# Editing a nanobody against ribonuclease VapC

The target was ribonuclease VapC from the Terrabacteria group.

Target sequence: MIVDASALVCIIKGEPERAAILEVLLSAERADTGAPTLVETRLALRSLGLLGQASLNRLLDALQIGVVPFGAEHAERADEAHQLYGRGSGHPAGLNYGDCMAYAVASVEGRRLLFKGNDFIHIDIESAL

Starting nanobody, numbered sequentially rather than by an antibody scheme: EVQLVESGGGLVQPGGSLTLSCAASGFTFDDNVMAWYRQAPGKKRELVAAIGSGGSAKYMDSVKGRFTISRDNAKNSVYLQMNSLRAEDTAVYYCARETEKNLWEFSWGQGTLVTVSS

All structures and binding effects described here were computed, not measured.

## Step 1: G55F and W104V

Two binder residues changed together. G55, in CDR2, had hydrogen-bonded through its backbone to target E23. W104, in CDR3, had packed against target I11, L22, S55, R58 and L59, with a backbone hydrogen bond to R58.

Bearing G55F and W104V, the binder was predicted to bind less strongly than the start. The variant could not be placed reliably on the target, so its contacts were unknown. Valine may have been too small to replace tryptophan, or phenylalanine may have distorted CDR2, but the paired edits could not be judged separately. Both were dropped.

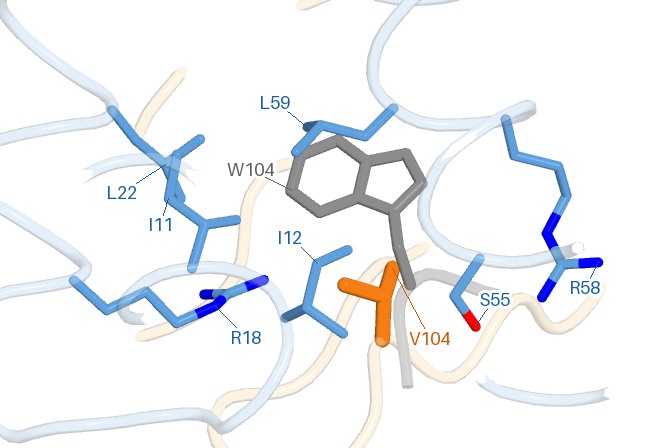
W104V, with the old side chain in gray, the new one in orange, and target residues including I11, L22, R58 and L59 in blue. These views use one predicted model apiece and draw its polar contacts as dashes; only those that persist from model to model count as bonds in the text.

## Step 2: W104Y

Binder W104 alone became tyrosine, putting a different aromatic ring where the indole had met target I11, L22, S55, R58 and L59.

On the prediction, W104Y was a loser for binding by a wide margin, and the starting design stayed. No dependable pose emerged. Tyrosine is smaller than tryptophan and ends in a hydroxyl, which may have been costly to bury among mostly nonpolar neighbors.

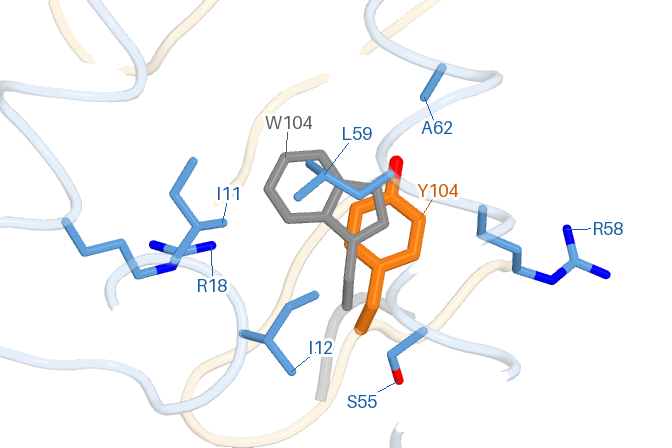
W104Y beside target I11, I12, R18, S55, R58, L59 and A62.

## Step 3: S56Y

Binder S56, in CDR2, was changed to tyrosine. The serine had hydrogen-bonded to both the side chain and backbone of target E23, while resting against E23 and L26.

Under S56Y, computed affinity went down, and the edit was set aside. The bound arrangement was uncertain, but a plausible reason was reach: tyrosine holds its hydroxyl much farther from the backbone and probably could not reproduce serine's close bonding to target E23.

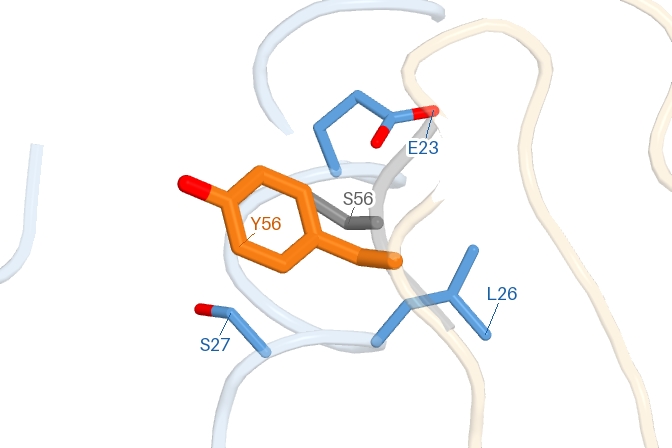
S56Y with target E23, L26 and S27.

## Step 4: W104K

Lysine replaced binder W104, bringing a flexible, charged chain to the position that had covered target I11, L22 and L59 and lain against R58.

With W104K installed, the nanobody was expected to be an inferior binder, so the start remained the best design so far. There was no trustworthy pose to inspect. Losing a broad ring and placing a positive charge near target R58 could both have contributed.

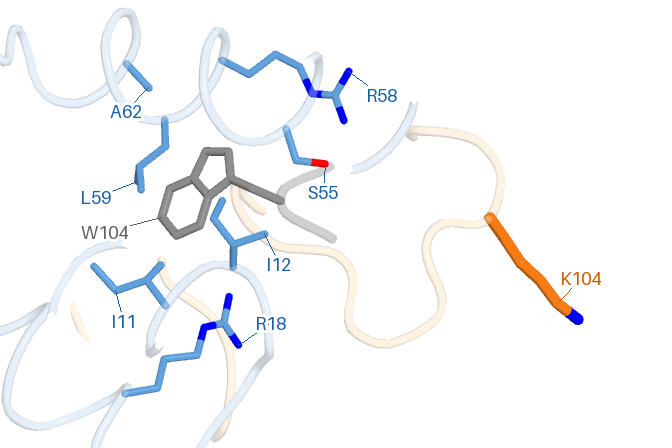
W104K laid onto the earlier design's pose, among target residues including I11, R18, R58 and L59.

## Step 5: A57Y

Binder A57, a CDR2 residue that only grazed target L26 and S27, became tyrosine.

Swapped into the best design so far, A57Y impaired predicted binding and was not kept. The modelled complex was too uncertain to show why. The large ring may have lacked room, since light contact with a target does not imply empty space around a residue.

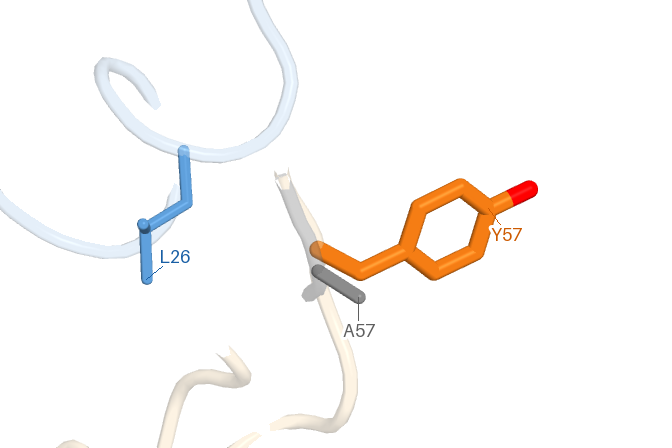
A57Y near target L26.

## Step 6: G52Y

Tyrosine was next placed at binder G52, a CDR2 residue that had made only slight contact with target E23 and L26.

For G52Y, the computed result was a large loss of binding relative to the start, and glycine stayed. No reliable placement was found. This glycine lay just ahead of binder residues 53 to 56, whose backbone held target E23, so a bulky side chain may have pushed that whole stretch out of position.

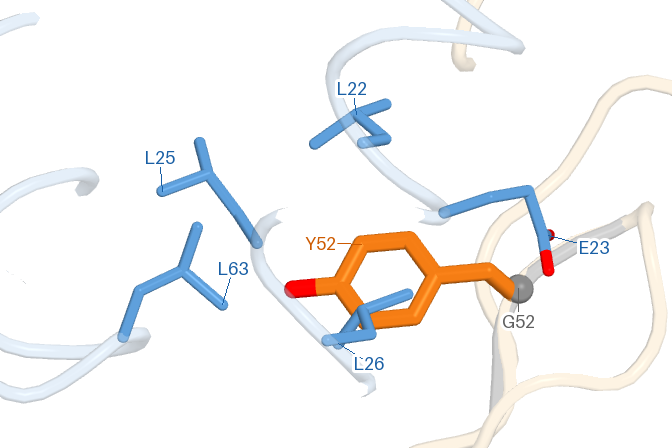
G52Y laid onto the earlier design's pose, with target L22, E23, L25, L26 and L63.

## Step 7: E98D

Binder E98, in CDR3, had just brushed target A62. Changing it to aspartate kept the negative charge and shortened the side chain by one methylene group.

Bearing E98D, the binder was predicted to bind more strongly, and this became the best design so far. D98 formed a salt bridge with target R18. Elsewhere, binder W104 gained packing against target A62, and binder E105 formed a salt bridge with target R58. Because the charge was unchanged, the benefit probably came from geometry, with the shorter acid meeting the arginine and letting the loop settle differently.

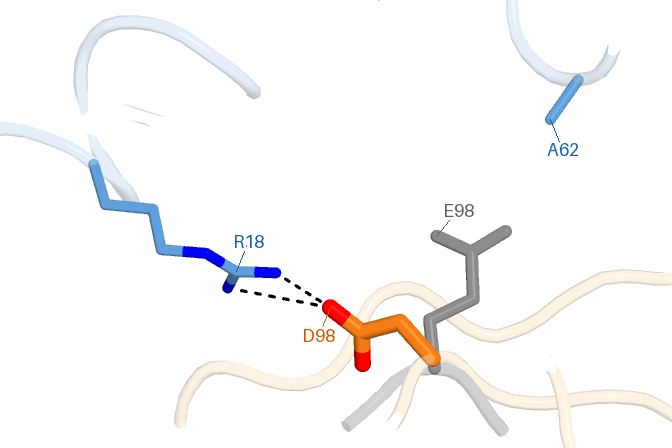
E98D with target R18 and A62.

## Step 8: F106W

In the design carrying D98, binder F106 of CDR3 lay in marginal contact with target A62. It was enlarged to tryptophan.

F106W came out about neutral for predicted binding and was not carried forward. The larger ring did pack against target A62, but covering more of a lone methyl group apparently added little.

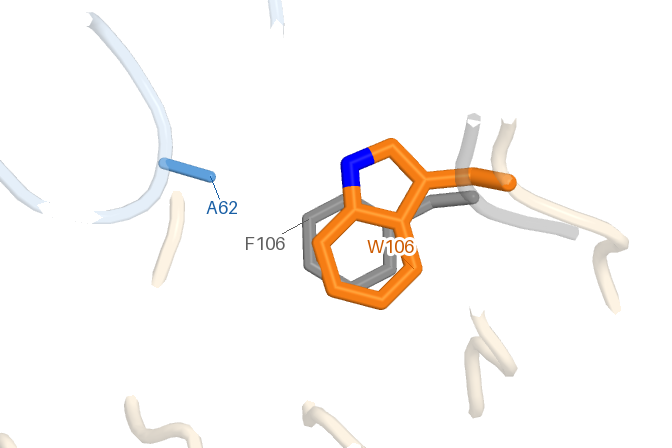
F106W next to target A62.

## Step 9: K58R

Binder K58, in CDR2, had been lying against target L26, L63 and Q64. The edit to arginine preserved its positive charge.

Under K58R, modelled affinity held roughly steady, and lysine stayed. The arginine still packed against target L26 and hydrogen-bonded to the backbone of target A28 and L63, but no longer packed against L63 or Q64. The new bonds may simply have offset the lost packing and the cost of shedding water.

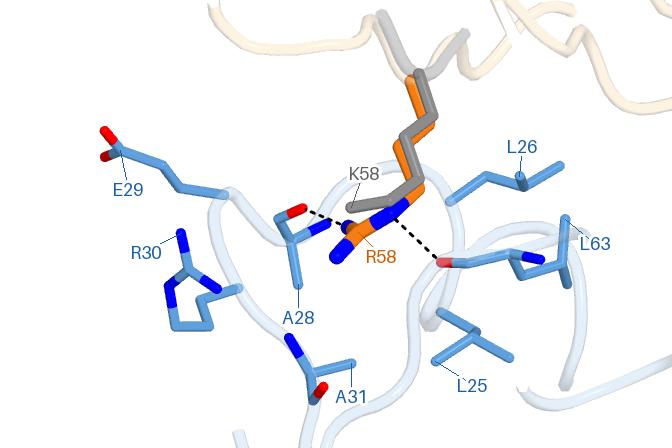
Binder K58R among target residues including L26, A28, E29 and L63.

## Step 10: W104F

Binder W104 now touched target I11, L22, S55, R58, L59, A62 and L63, with its backbone bonded to R58. It was replaced by phenylalanine.

With W104F installed, the nanobody was predicted to be a roughly equivalent binder, and tryptophan was retained. F104 packed against target R58, L59 and A62 and made backbone hydrogen bonds to target S55 and R58. A smaller nonpolar ring thus seemed sufficient. That pointed to the hydroxyl as tyrosine's problem in step 2, although that earlier variant had lacked D98.

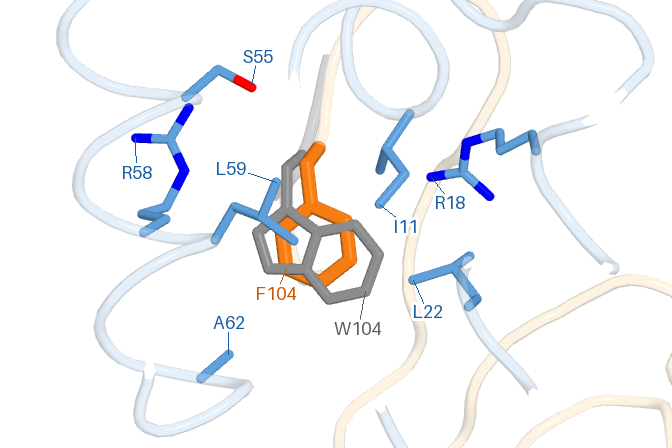
W104F with target I11, R18, L22, S55, R58, L59 and A62.

## Step 11: K58F

Binder K58, still against target L26, L63 and Q64, was changed to phenylalanine, trading a charged chain for a ring.

Swapped into the best design so far, K58F boosted predicted binding and was kept alongside E98D. F58 retained those neighbors and added target A62. The gain came even though binder S56 lost packing against target L26 and S27, and binder W104 against target L22. Given that arginine had done no better than lysine, this leucine-rich patch seemed to reward nonpolar surface more than charge or hydrogen bonds.

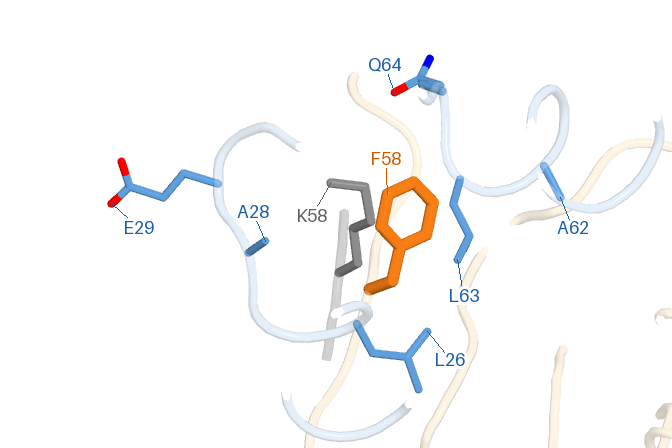
Binder K58F with target L26, A28, E29, A62, L63 and Q64.

## Step 12: S53T and N102F

Binder S53, whose backbone bonded to target E23, became threonine. At the same time, binder N102, a CDR3 residue with no consistent target contact, became phenylalanine.

For this pair, the computed result was a gain in binding over the best design so far, and both edits were carried forward. T53 kept the bond to target E23, while F102 packed against target K13. Hydrogen bonds also appeared from the backbone of binder D61 to target Q64, from binder K64 to the backbone of target E29, and from the backbone of binder K101 to target R18. A ring lying along lysine's hydrocarbon chain could have helped, but neither edit was tested alone.

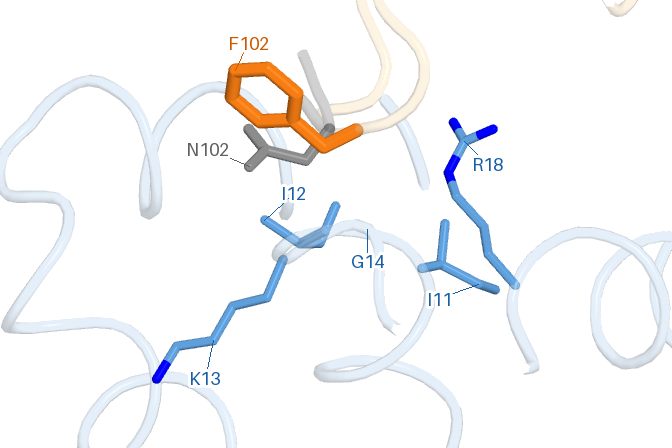
N102F with target I11, I12, K13, G14 and R18.

## Step 13: T53N and G54R

Binder T53 and G54, each bonded through its backbone to target E23, became asparagine and arginine respectively.

Bearing T53N and G54R, the binder was expected to bind less strongly, and neither edit was kept. Both positions held their bonds, and R54 also packed against target E23, but binder G55 lost its backbone bond to that glutamate. The loop's shape may have mattered more than adding an opposite charge nearby, though the loss could not be assigned to either edit.

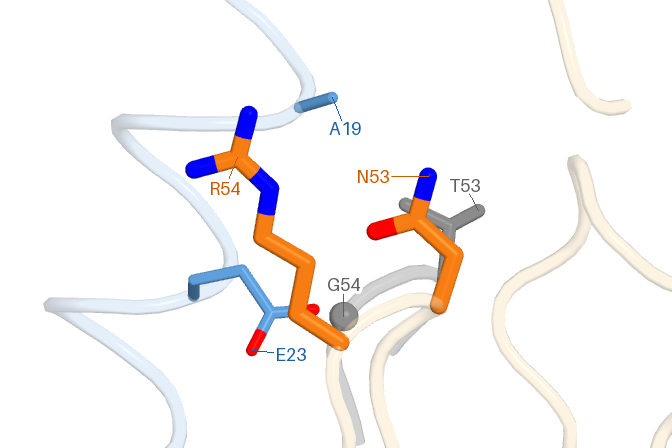
T53N and G54R with target A19 and E23.

## Step 14: W104Y

Tyrosine replaced binder W104 in the design carrying T53, F58, D98 and F102. Here the tryptophan had packed against target R58, L59, A62 and L63, with backbone bonds to target S55 and R58.

By prediction, W104Y was a heavy loser for binding, and it was discarded. Y104 touched target I11, I12, R58 and L59 and kept the bond to R58, but gave up packing against A62 and L63 and the bond to S55. Binder G55 also lost its bond to target E23. Since phenylalanine had been tolerated, the hydroxyl was the likely cause, perhaps by shifting the ring within its site.

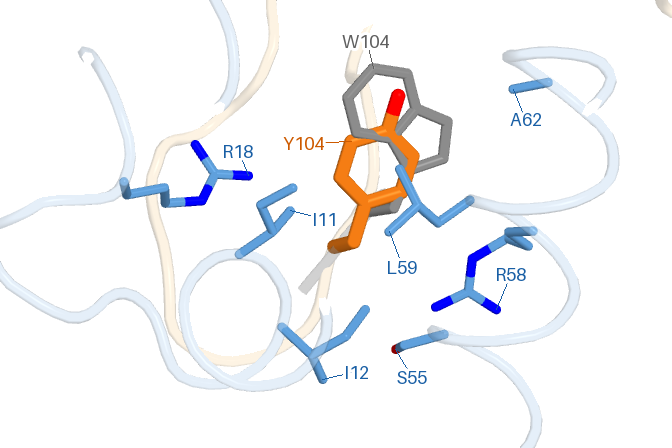
W104Y among target I11, I12, R18, S55, R58, L59 and A62.

## Step 15: F102N and L103Y

Binder F102, which rested on target K13, was returned to asparagine, and binder L103 became tyrosine. The leucine had packed against target S55 and shared a backbone-to-backbone hydrogen bond with target I12.

Under F102N and L103Y, predicted affinity fell sharply, and both were dropped. Without a dependable pose, contacts could not explain the fall. Lost packing at binder position 102, crowding at 103, or both may have unsettled CDR3.

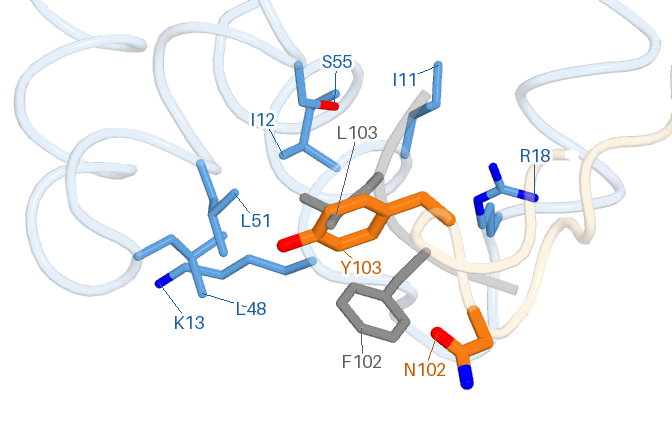
L103Y and F102N laid onto the earlier design's pose, with target residues including I12, K13, L51 and S55.

## The resulting design

The best design overall came from step 12 and carried S53T, K58F, E98D and N102F. It was predicted to bind far better than the start, with a confidently modelled interface.

Final sequence: EVQLVESGGGLVQPGGSLTLSCAASGFTFDDNVMAWYRQAPGKKRELVAAIGTGGSAFYMDSVKGRFTISRDNAKNSVYLQMNSLRAEDTAVYYCARDTEKFLWEFSWGQGTLVTVSS

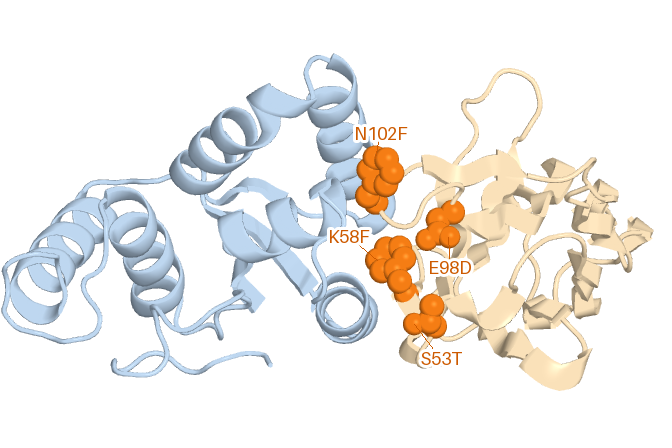
The whole final complex, with the target in pale blue, the binder in pale orange and the side chains that differ from the start as orange spheres.

## What this target wanted from a binder

In CDR2, the predictions favored small residues from positions 52 to 57, with the backbone of 53 to 56 and the S56 hydroxyl holding target E23. At binder position 58, they favored phenylalanine over lysine or arginine against target L26, A62, L63 and Q64. Binder framework residues L47, D61 and K64 added contacts with target A62, Q64 and E29 respectively.

In CDR3, they favored a short acid at 98 to pair with target R18, and tryptophan or phenylalanine at 104 against target R58, L59 and A62. Binder F102 lay on target K13 and binder L103 beside target I12 and S55, though support for these residues, as for binder T53, came only from paired edits. A larger ring at binder 106 brought no clear benefit.

The predictions disfavored lysine and especially tyrosine at binder 104, the F102N and L103Y pair, and every variant that put a bulky side chain into binder positions 52 to 57.